Interviewer: The target is lipopolysaccharide export system protein LptA from Wohlfahrtiimonas.

Target sequence: MKPFKMKTLSSLLVAFGLCTMAHALPEDSAEPIKITSDTGGYDHQINEGFYDGNVVMVQGTLEIHADHAQFKMVNDELEEVIAKGNLIKIKYLPEANKPWVFGEGERLEYYPKKNLLVLSQRAKLTQEDDVVEANRIEYDTVNKKVRALSDKKSDRVFFEIKPKGK

Starting binder: DIAEFFEAIIQLLLLAVAIFIVRARNGGGDDDDNFVYFDGNSDETIDAAFDPEVREIAARLLSQ

The two are predicted to dock like this:
């Protein structure tokens, strides 16, 4: 067997597979997904879909509980996803040996074309002793940066909690 | 950890939309552009992570 033939096939497959899995969003979602709600529907005339009532979305350790979720498509592109609750509750385990992350708020909004995910109205993030509370928490999907914003009238500020040993 | 939290949320939202799109296509609603209604309150709700069509749609939504 010629050495170049074996090297080409084996090396390329292994490297591509590992890199592709690390960068491919659906591969991180290889865990089963379970979505339940009281009702759901899709309006083909305006390209809007919804889940309504006791909305629960689960994949692996990620759980999202909401009262309502909807999305809108424009020209076969996702324009927005909006979830609502009083309150939306979210939990997630980053790694088996790390603390759980909890999120809550009255609205969760995703705007793919704006590279923006927003958790807002009584928004709160908690991990162990670290707490962030704000009227609006924004995540920039391009720069991978989080912003917490207060509303003008409440003058709410972030809590900074002293980290253990950090 | 926080960035991973938000990235995981985005991934699940995209998969939820992809599942719904596939269900709307397969649900067999009226051909007259009527509203398509799905019962989403089932405890045997979609284990769609392995559905190639769902994964293809979700990947497309991510890359738009």
């Amino acid at each position: 067997m010629k050495p170049f033939k074996m090297k080409t096939l084996s090396s390329l497959l292994v490297a591509f597979g590992l890199c592709t899995m690390a960068h491919a969003l659906p591969e991180d979602s290889a865990e089963p997904i379970k979505i339940t709600s009281d009702t759901g529907g899709y309006d083909h005339q305006i390209n809007e879909g919804f889940y309504d009532g006791n909305v629960v979305m689960v994949q692996g350790t990620l759980e999202i509980h909401a009262d309502h979720a909807q999305f809108k498509m424009v020209n076969d592109e996702l324009e927005e996803v909006i979830a609502k609750g009083n309150l939306i509750k979210i939990k997630y385990l980053p790694e088996a040996n790390k603390p759980w992350v909890f999120g809550e708020g009255e609205r969760l909004e995703y705007y793919p074309k704006k590279n923006l995910l927003v958790l807002s109205q009584r928004a709160k993030l908690t991990q162990e002793d670290d707490v962030v509370e704000a009227n609006r928490i924004e995540y920039d999907t391009v720069n991978k940066k989080v912003r917490a914003l207060s509303d003008k009238k409440s003058d709410r500020v972030f809590f900074e909690i002293k980290p253990k040993g950090k | 950890d926080i960035a991973e939290f938000f990235e995981a949320i985005i991934q699940l939202l995209l998969l939820a939309v992809a599942i719904f799109i596939v269900r709307a296509r397969n649900g067999g609603g009226d051909d007259d552009d009527n509203f398509v209604y799905f019962d989403g309150n089932s405890d045997e709700t979609i284990d769609a992570a392995f559905d190639p069509e769902v994964r293809e749609i979700a990947a497309r939504l991510l890359s738009q």

All structures and binding effects here are computed, not measured.

Are the binder replacements Phe6Ala, Val17Pro and Val36Tyr likely to strengthen binding?

Designer: No, they probably weaken it. Phe6 touches the target's Leu117, Leu125, Tyr139 and Val146; alanine reaches only Tyr139. Pro17 keeps valine's contacts but may strain the first helix, while Tyr36 keeps a backbone hydrogen bond. The starting binder remains the reference.

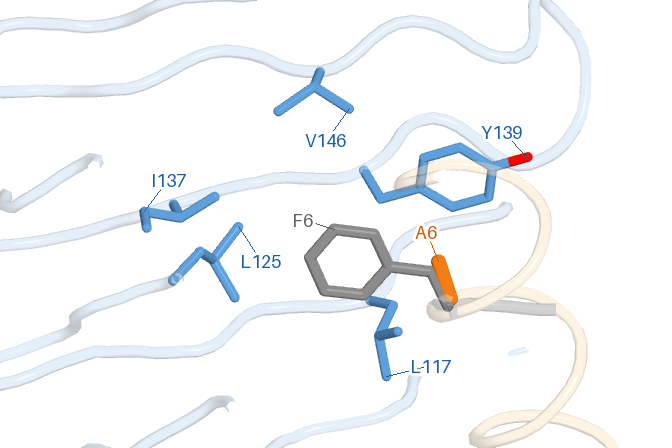
Phe6Ala near target Leu117, Leu125, Tyr139 and Val146, with the old side chain gray, the new orange and target residues blue. Throughout, dashed lines are the polar contacts of just the one model drawn; the description keeps to bonds found in a majority of the models.

Interviewer: Does a mutant with Asn34Asp and Thr45Val gain or lose affinity?

Designer: Neither; predicted affinity is about unchanged. Both sit in loops and previously only grazed the target. Asp34 forms a backbone hydrogen bond with target His44 and Val45 meets target Lys34, without evident benefit.

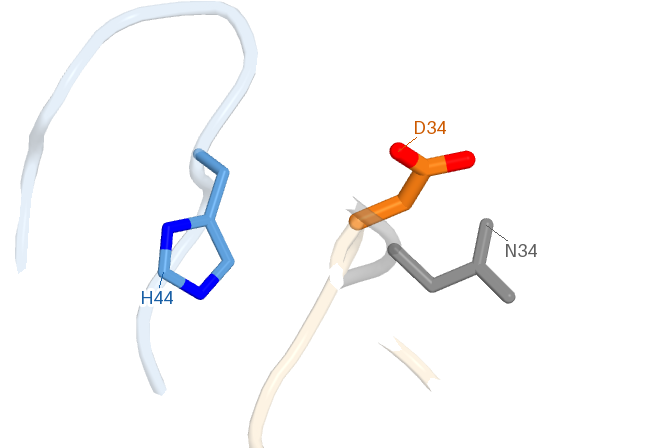
Asn34Asp beside target His44.

Interviewer: Would you expect weaker binding with Ala3Asp, Phe20Met and Ile46Val?

Designer: No, I would expect better binding, and this becomes the reference. In the first helix, Met20 gives up target Gly49 and Phe50, keeps Gly41, Tyr42, Tyr51 and Phe71, and adds Gly40 and a hydrogen bond from its backbone to Tyr51. Flexible methionine may fit better here, though its effect isn't isolated. Asp3 still touches target Tyr139, and Val46 makes little contact.

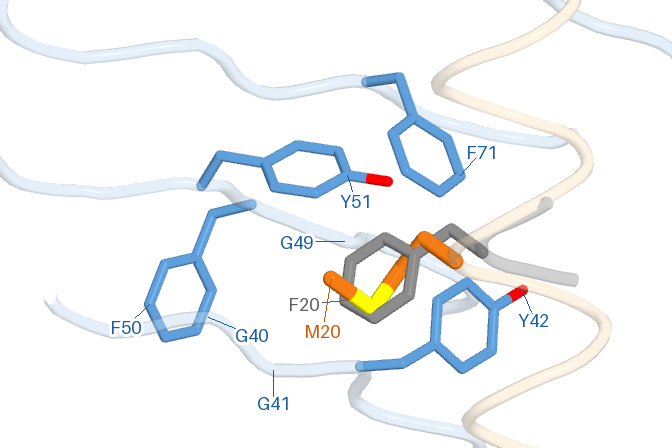
Phe20Met among target Gly40, Tyr42, Tyr51 and Phe71.

Interviewer: What do Leu12Ile and Val36Tyr do to affinity?

Designer: They raise it in the predictions, and both join the reference. Helical Ile12 trades target Ile64 for Ile33 and Gln59 while keeping Met57, Val58 and Leu62. On the binder's strand, Tyr36 retains the backbone bond to target Tyr42 and adds contact with Gly41, whose lack of a side chain may leave room for a ring. Either replacement could be responsible.

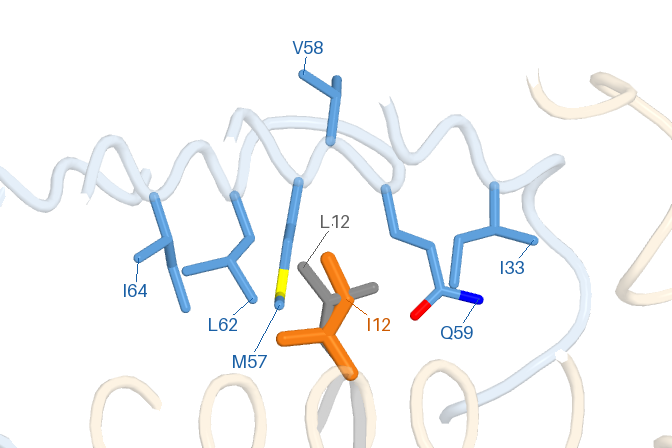
Leu12Ile among target Ile33, Met57, Gln59 and Ile64.

Interviewer: Are Ile9Val, Val17Pro and Asn34Asp likely to strengthen binding?

Designer: No, they probably weaken it, so the reference stands. Shorter Val9 loses target Ile64 and Ile90, while Asp34 gains a hydrogen bond to target Gln45. Proline again falls within the helix, where it cannot donate a backbone hydrogen bond.

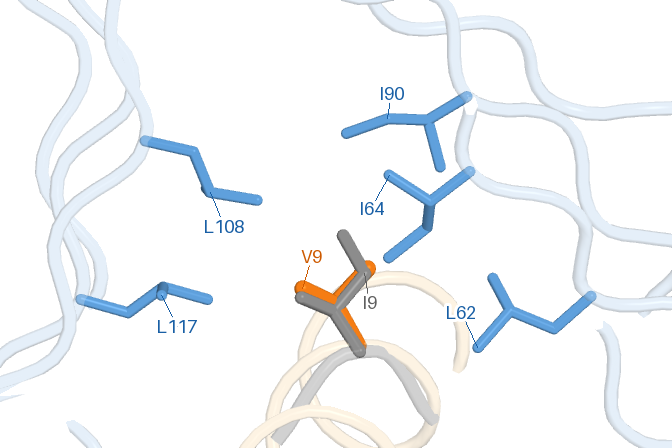
Ile9Val near target Ile64, Ile90, Leu108 and Leu117.

Interviewer: Does the Val17Pro and Gly28Lys mutant gain or lose affinity?

Designer: It is predicted to lose affinity. Loop position 28 has no lasting target contact either way. Pro17 still touches target Phe71 and Leu78, but all the mutants containing it fare worse, suggesting a cost to the helix itself.

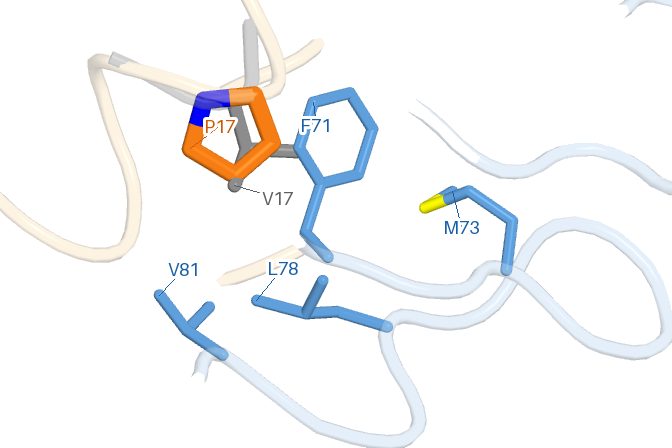
Val17Pro beside target Phe71 and Leu78.

Interviewer: Would you expect weaker binding with Leu13Arg, Ala24Leu and Val46Ile?

Designer: Yes, weaker binding is expected. Arg13 keeps leucine's contact with target Val81 and hydrogen-bonds to its backbone, but placing a charge in these oily surroundings may cost more than that bond repays. Leu24 adds target His44, and Ile46 keeps its backbone bond to target Ile33.

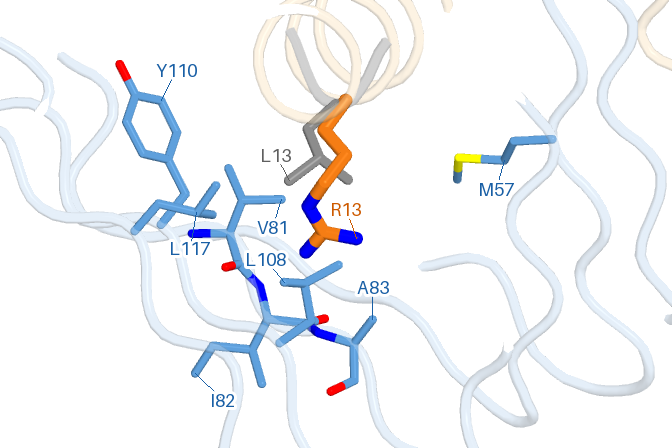
Leu13Arg near target Val81, Leu108 and Tyr110.

Interviewer: What do Gln11Asn and Tyr36Leu do to affinity?

Designer: They reduce it in the model. Helical Gln11 hydrogen-bonds to the target's Gln59 and Asp28 backbone; asparagine, one carbon shorter, holds neither. Leu36 preserves strand pairing but loses target Gly41. Both losses could matter.

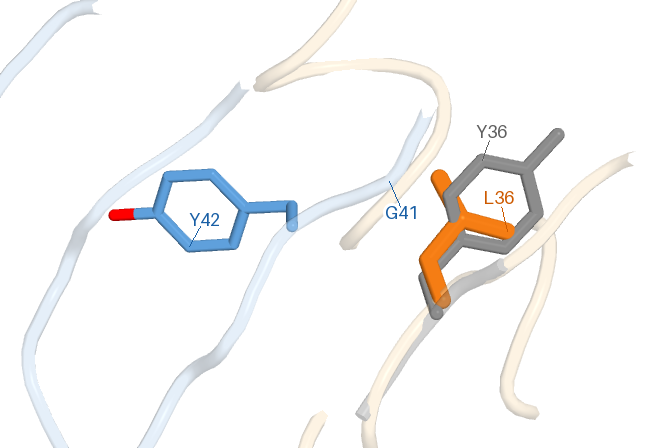
Tyr36Leu beside target Gly41 and Tyr42.

Interviewer: Are Ile9Val and Asp39Lys likely to strengthen binding?

Designer: No, they are probably neutral, so neither is kept. Val9 now retains all of isoleucine's partners, so it may not have caused the earlier decline. Lys39, on the strand, rests against target Thr39, which aspartate only brushed.

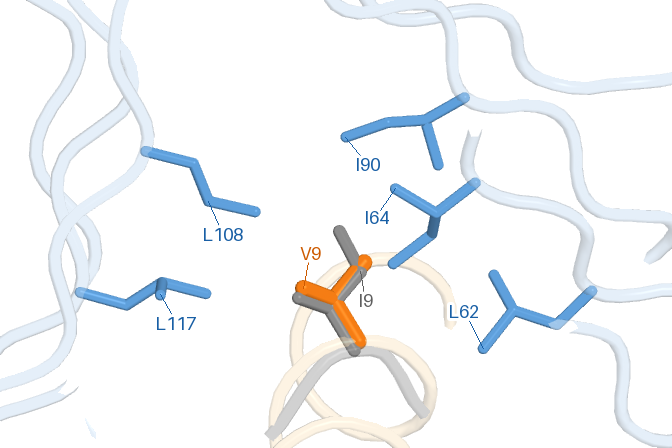
Ile9Val among target Ile64, Ile90, Leu108 and Leu117.

Interviewer: Does a mutant with Arg25Lys, Tyr37Gly and Arg60Glu gain or lose affinity?

Designer: It loses predicted affinity. Gly37 abandons tyrosine's contacts with target Thr39 and Phe50 and may loosen the strand. In the second helix, Glu60 loses arginine's hydrogen bond to the backbone of target Asp76. Position 25 makes no persistent contact with either side chain.

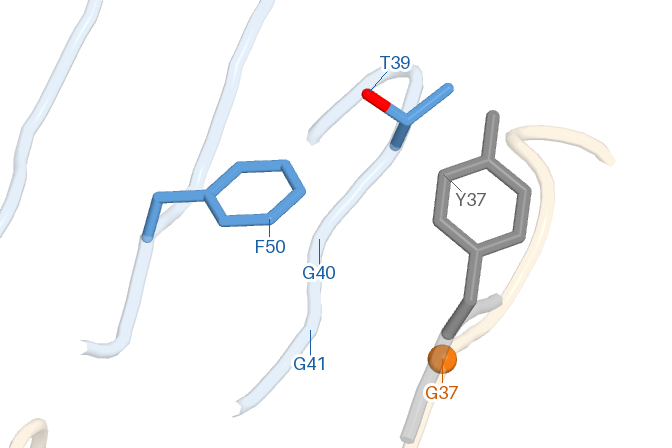
Tyr37Gly near target Thr39 and Phe50.

Interviewer: Would you expect weaker binding with Glu4Asp, Asn34Asp and Asp39Lys?

Designer: No, I would expect comparable binding, and the reference stays. Asp4 touches target Tyr92 as glutamate did, and Lys39 hardly engages. Asp34 adds its hydrogen bond to target Gln45, but an exposed bond competes with water and may yield little.

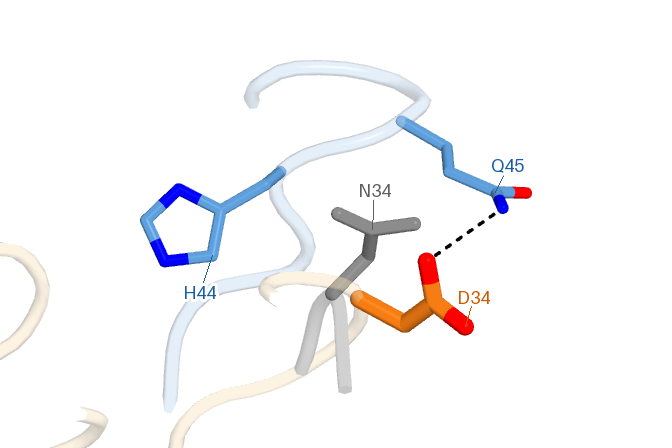
Asn34Asp beside target His44 and Gln45.

Interviewer: What do Ile2His, Glu4Phe and Val46Ile do to affinity?

Designer: They leave predicted affinity about the same. At the start of the helix, His2 swaps target Val101 for Leu125, and Phe4 only skims target Tyr92. Ile46 loses the backbone bond to target Ile33. These positions seem tolerant, but nothing is carried forward.

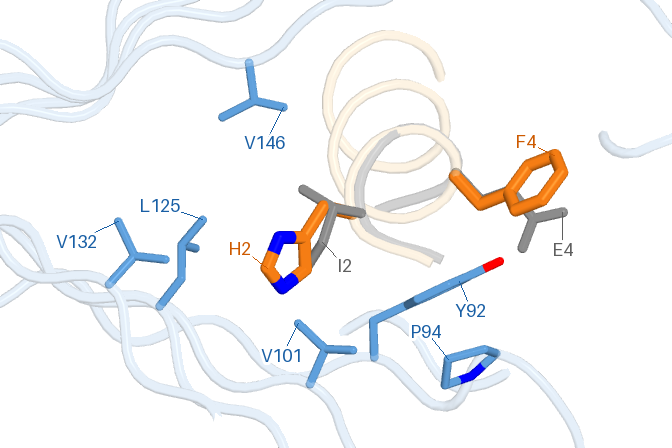
Ile2His and Glu4Phe near target Tyr92, Val101 and Leu125.

Interviewer: Are Ala8Gln and Ala16Trp likely to strengthen binding?

Designer: No, they probably weaken it. Gln8 loses target Leu62. Trp16 reaches well beyond alanine's partners, target Tyr51 and Met57, to Ile35, Phe71, Val81 and others, yet its backbone bond to Tyr51 disappears. The ring may crowd the helix out of position.

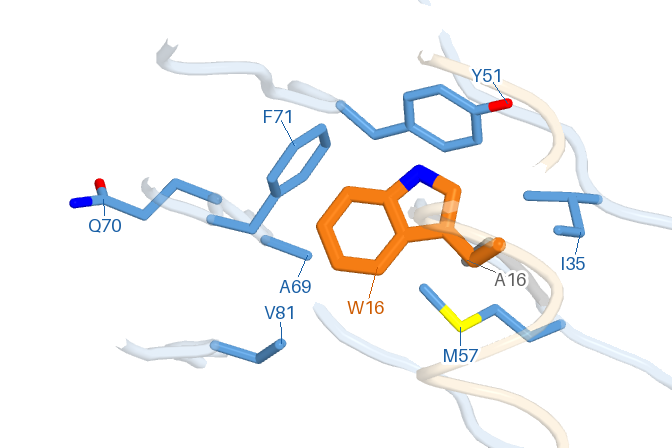
Ala16Trp among target Ile35, Tyr51, Met57 and Phe71.

Interviewer: Does the mutant with Ala16Ser, Tyr37Asp and Ala49Arg gain or lose affinity?

Designer: It is modelled to lose affinity. Ser16 keeps alanine's contacts, and loop residue Arg49 moves from target Ile33 to Ala30, Glu31 and Pro32. Asp37, like glycine earlier, loses target Thr39 and Phe50, making the missing ring a plausible cause.

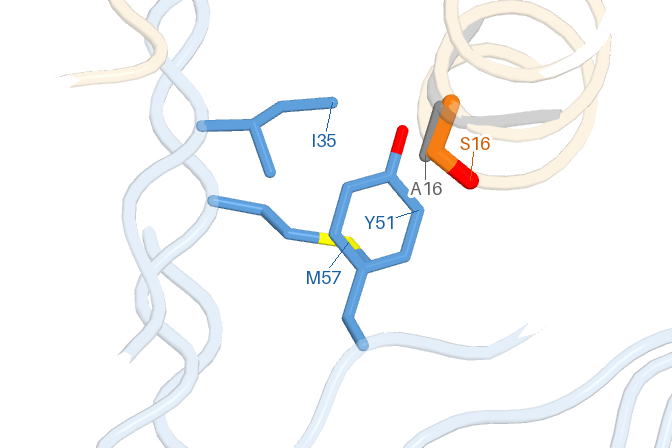
Ala16Ser near target Ile35, Tyr51 and Met57.

Interviewer: Would you expect weaker binding with Glu7Ile and Phe38His?

Designer: Yes, I would. Isoleucine cannot supply helical Glu7's salt bridge to target Lys144 or its hydrogen bond to Tyr139. His38 keeps the backbone bond to target Gly40 but loses phenylalanine's packing against Thr39 and Gly40. Either could explain the decline.

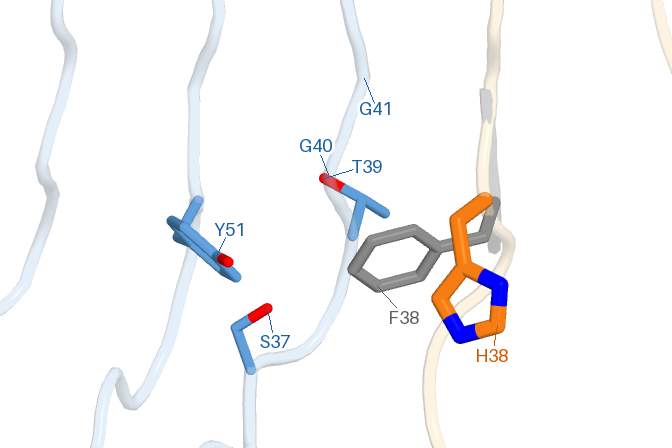
Phe38His beside target Thr39 and Gly40.

Interviewer: What do Ile2Phe and Val17Tyr do to affinity?

Designer: They reduce predicted affinity sharply. Phe2 extends from target Val101 to Leu125, Gln127 and their neighbors, and Tyr17 adds target Met73. Meanwhile, binder Ala16, Met20 and Ile21 lose contact with target Tyr51, Gly40 and Phe71, respectively. The added bulk may unseat the helix.

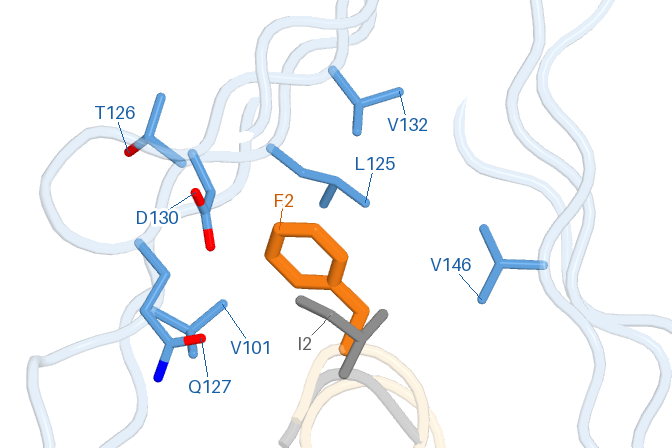
Ile2Phe near target Val101, Leu125, Gln127 and Val132.

Interviewer: Which design is best overall?

Designer: The one carrying Ala3Asp, Leu12Ile, Phe20Met, Val36Tyr and Ile46Val. It is predicted to bind far better than the starting binder, with a confidently modelled interface.

Final binder: DIDEFFEAIIQILLLAVAIMIVRARNGGGDDDDNFYYFDGNSDETVDAAFDPEVREIAARLLSQ

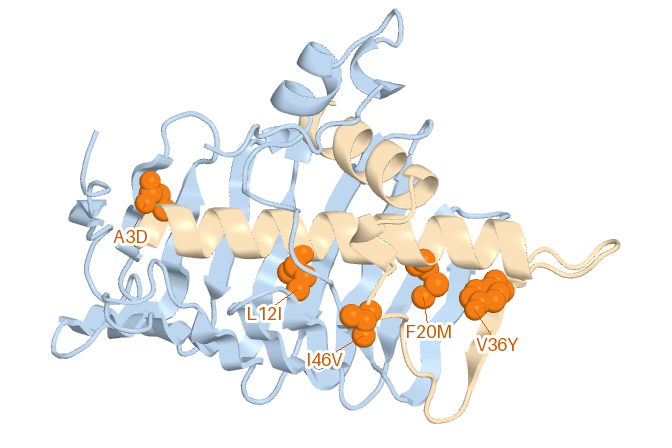
The final complex, with the target pale blue, the binder pale orange and side chains that differ from the start as orange spheres.

Interviewer: What does this target want from a binder?

Designer: The predictions favor an unbroken helix laying hydrophobic side chains along the target's strands. That means rings at binder positions 5 and 6, aliphatic residues at 9, 10, 12 and 13, small Ala16, compact Val17 and flexible Met20. Polar partners flank this surface: Glu7 for target Lys144 and Tyr139, and Gln11 for Asp28 and Gln59. They also favor a binder strand paired with the target's backbone at Gly40 and Tyr42, carrying aromatic residues at 36, 37 and 38.

Most replacements came in groups, so individual roles are inferred. Still, the predictions argue against proline or tyrosine at 17, tryptophan at 16, a charge at 13, shortening Gln11, or stripping the rings from 6 and 37. Extra contacts seem to help only when the helix has room for them.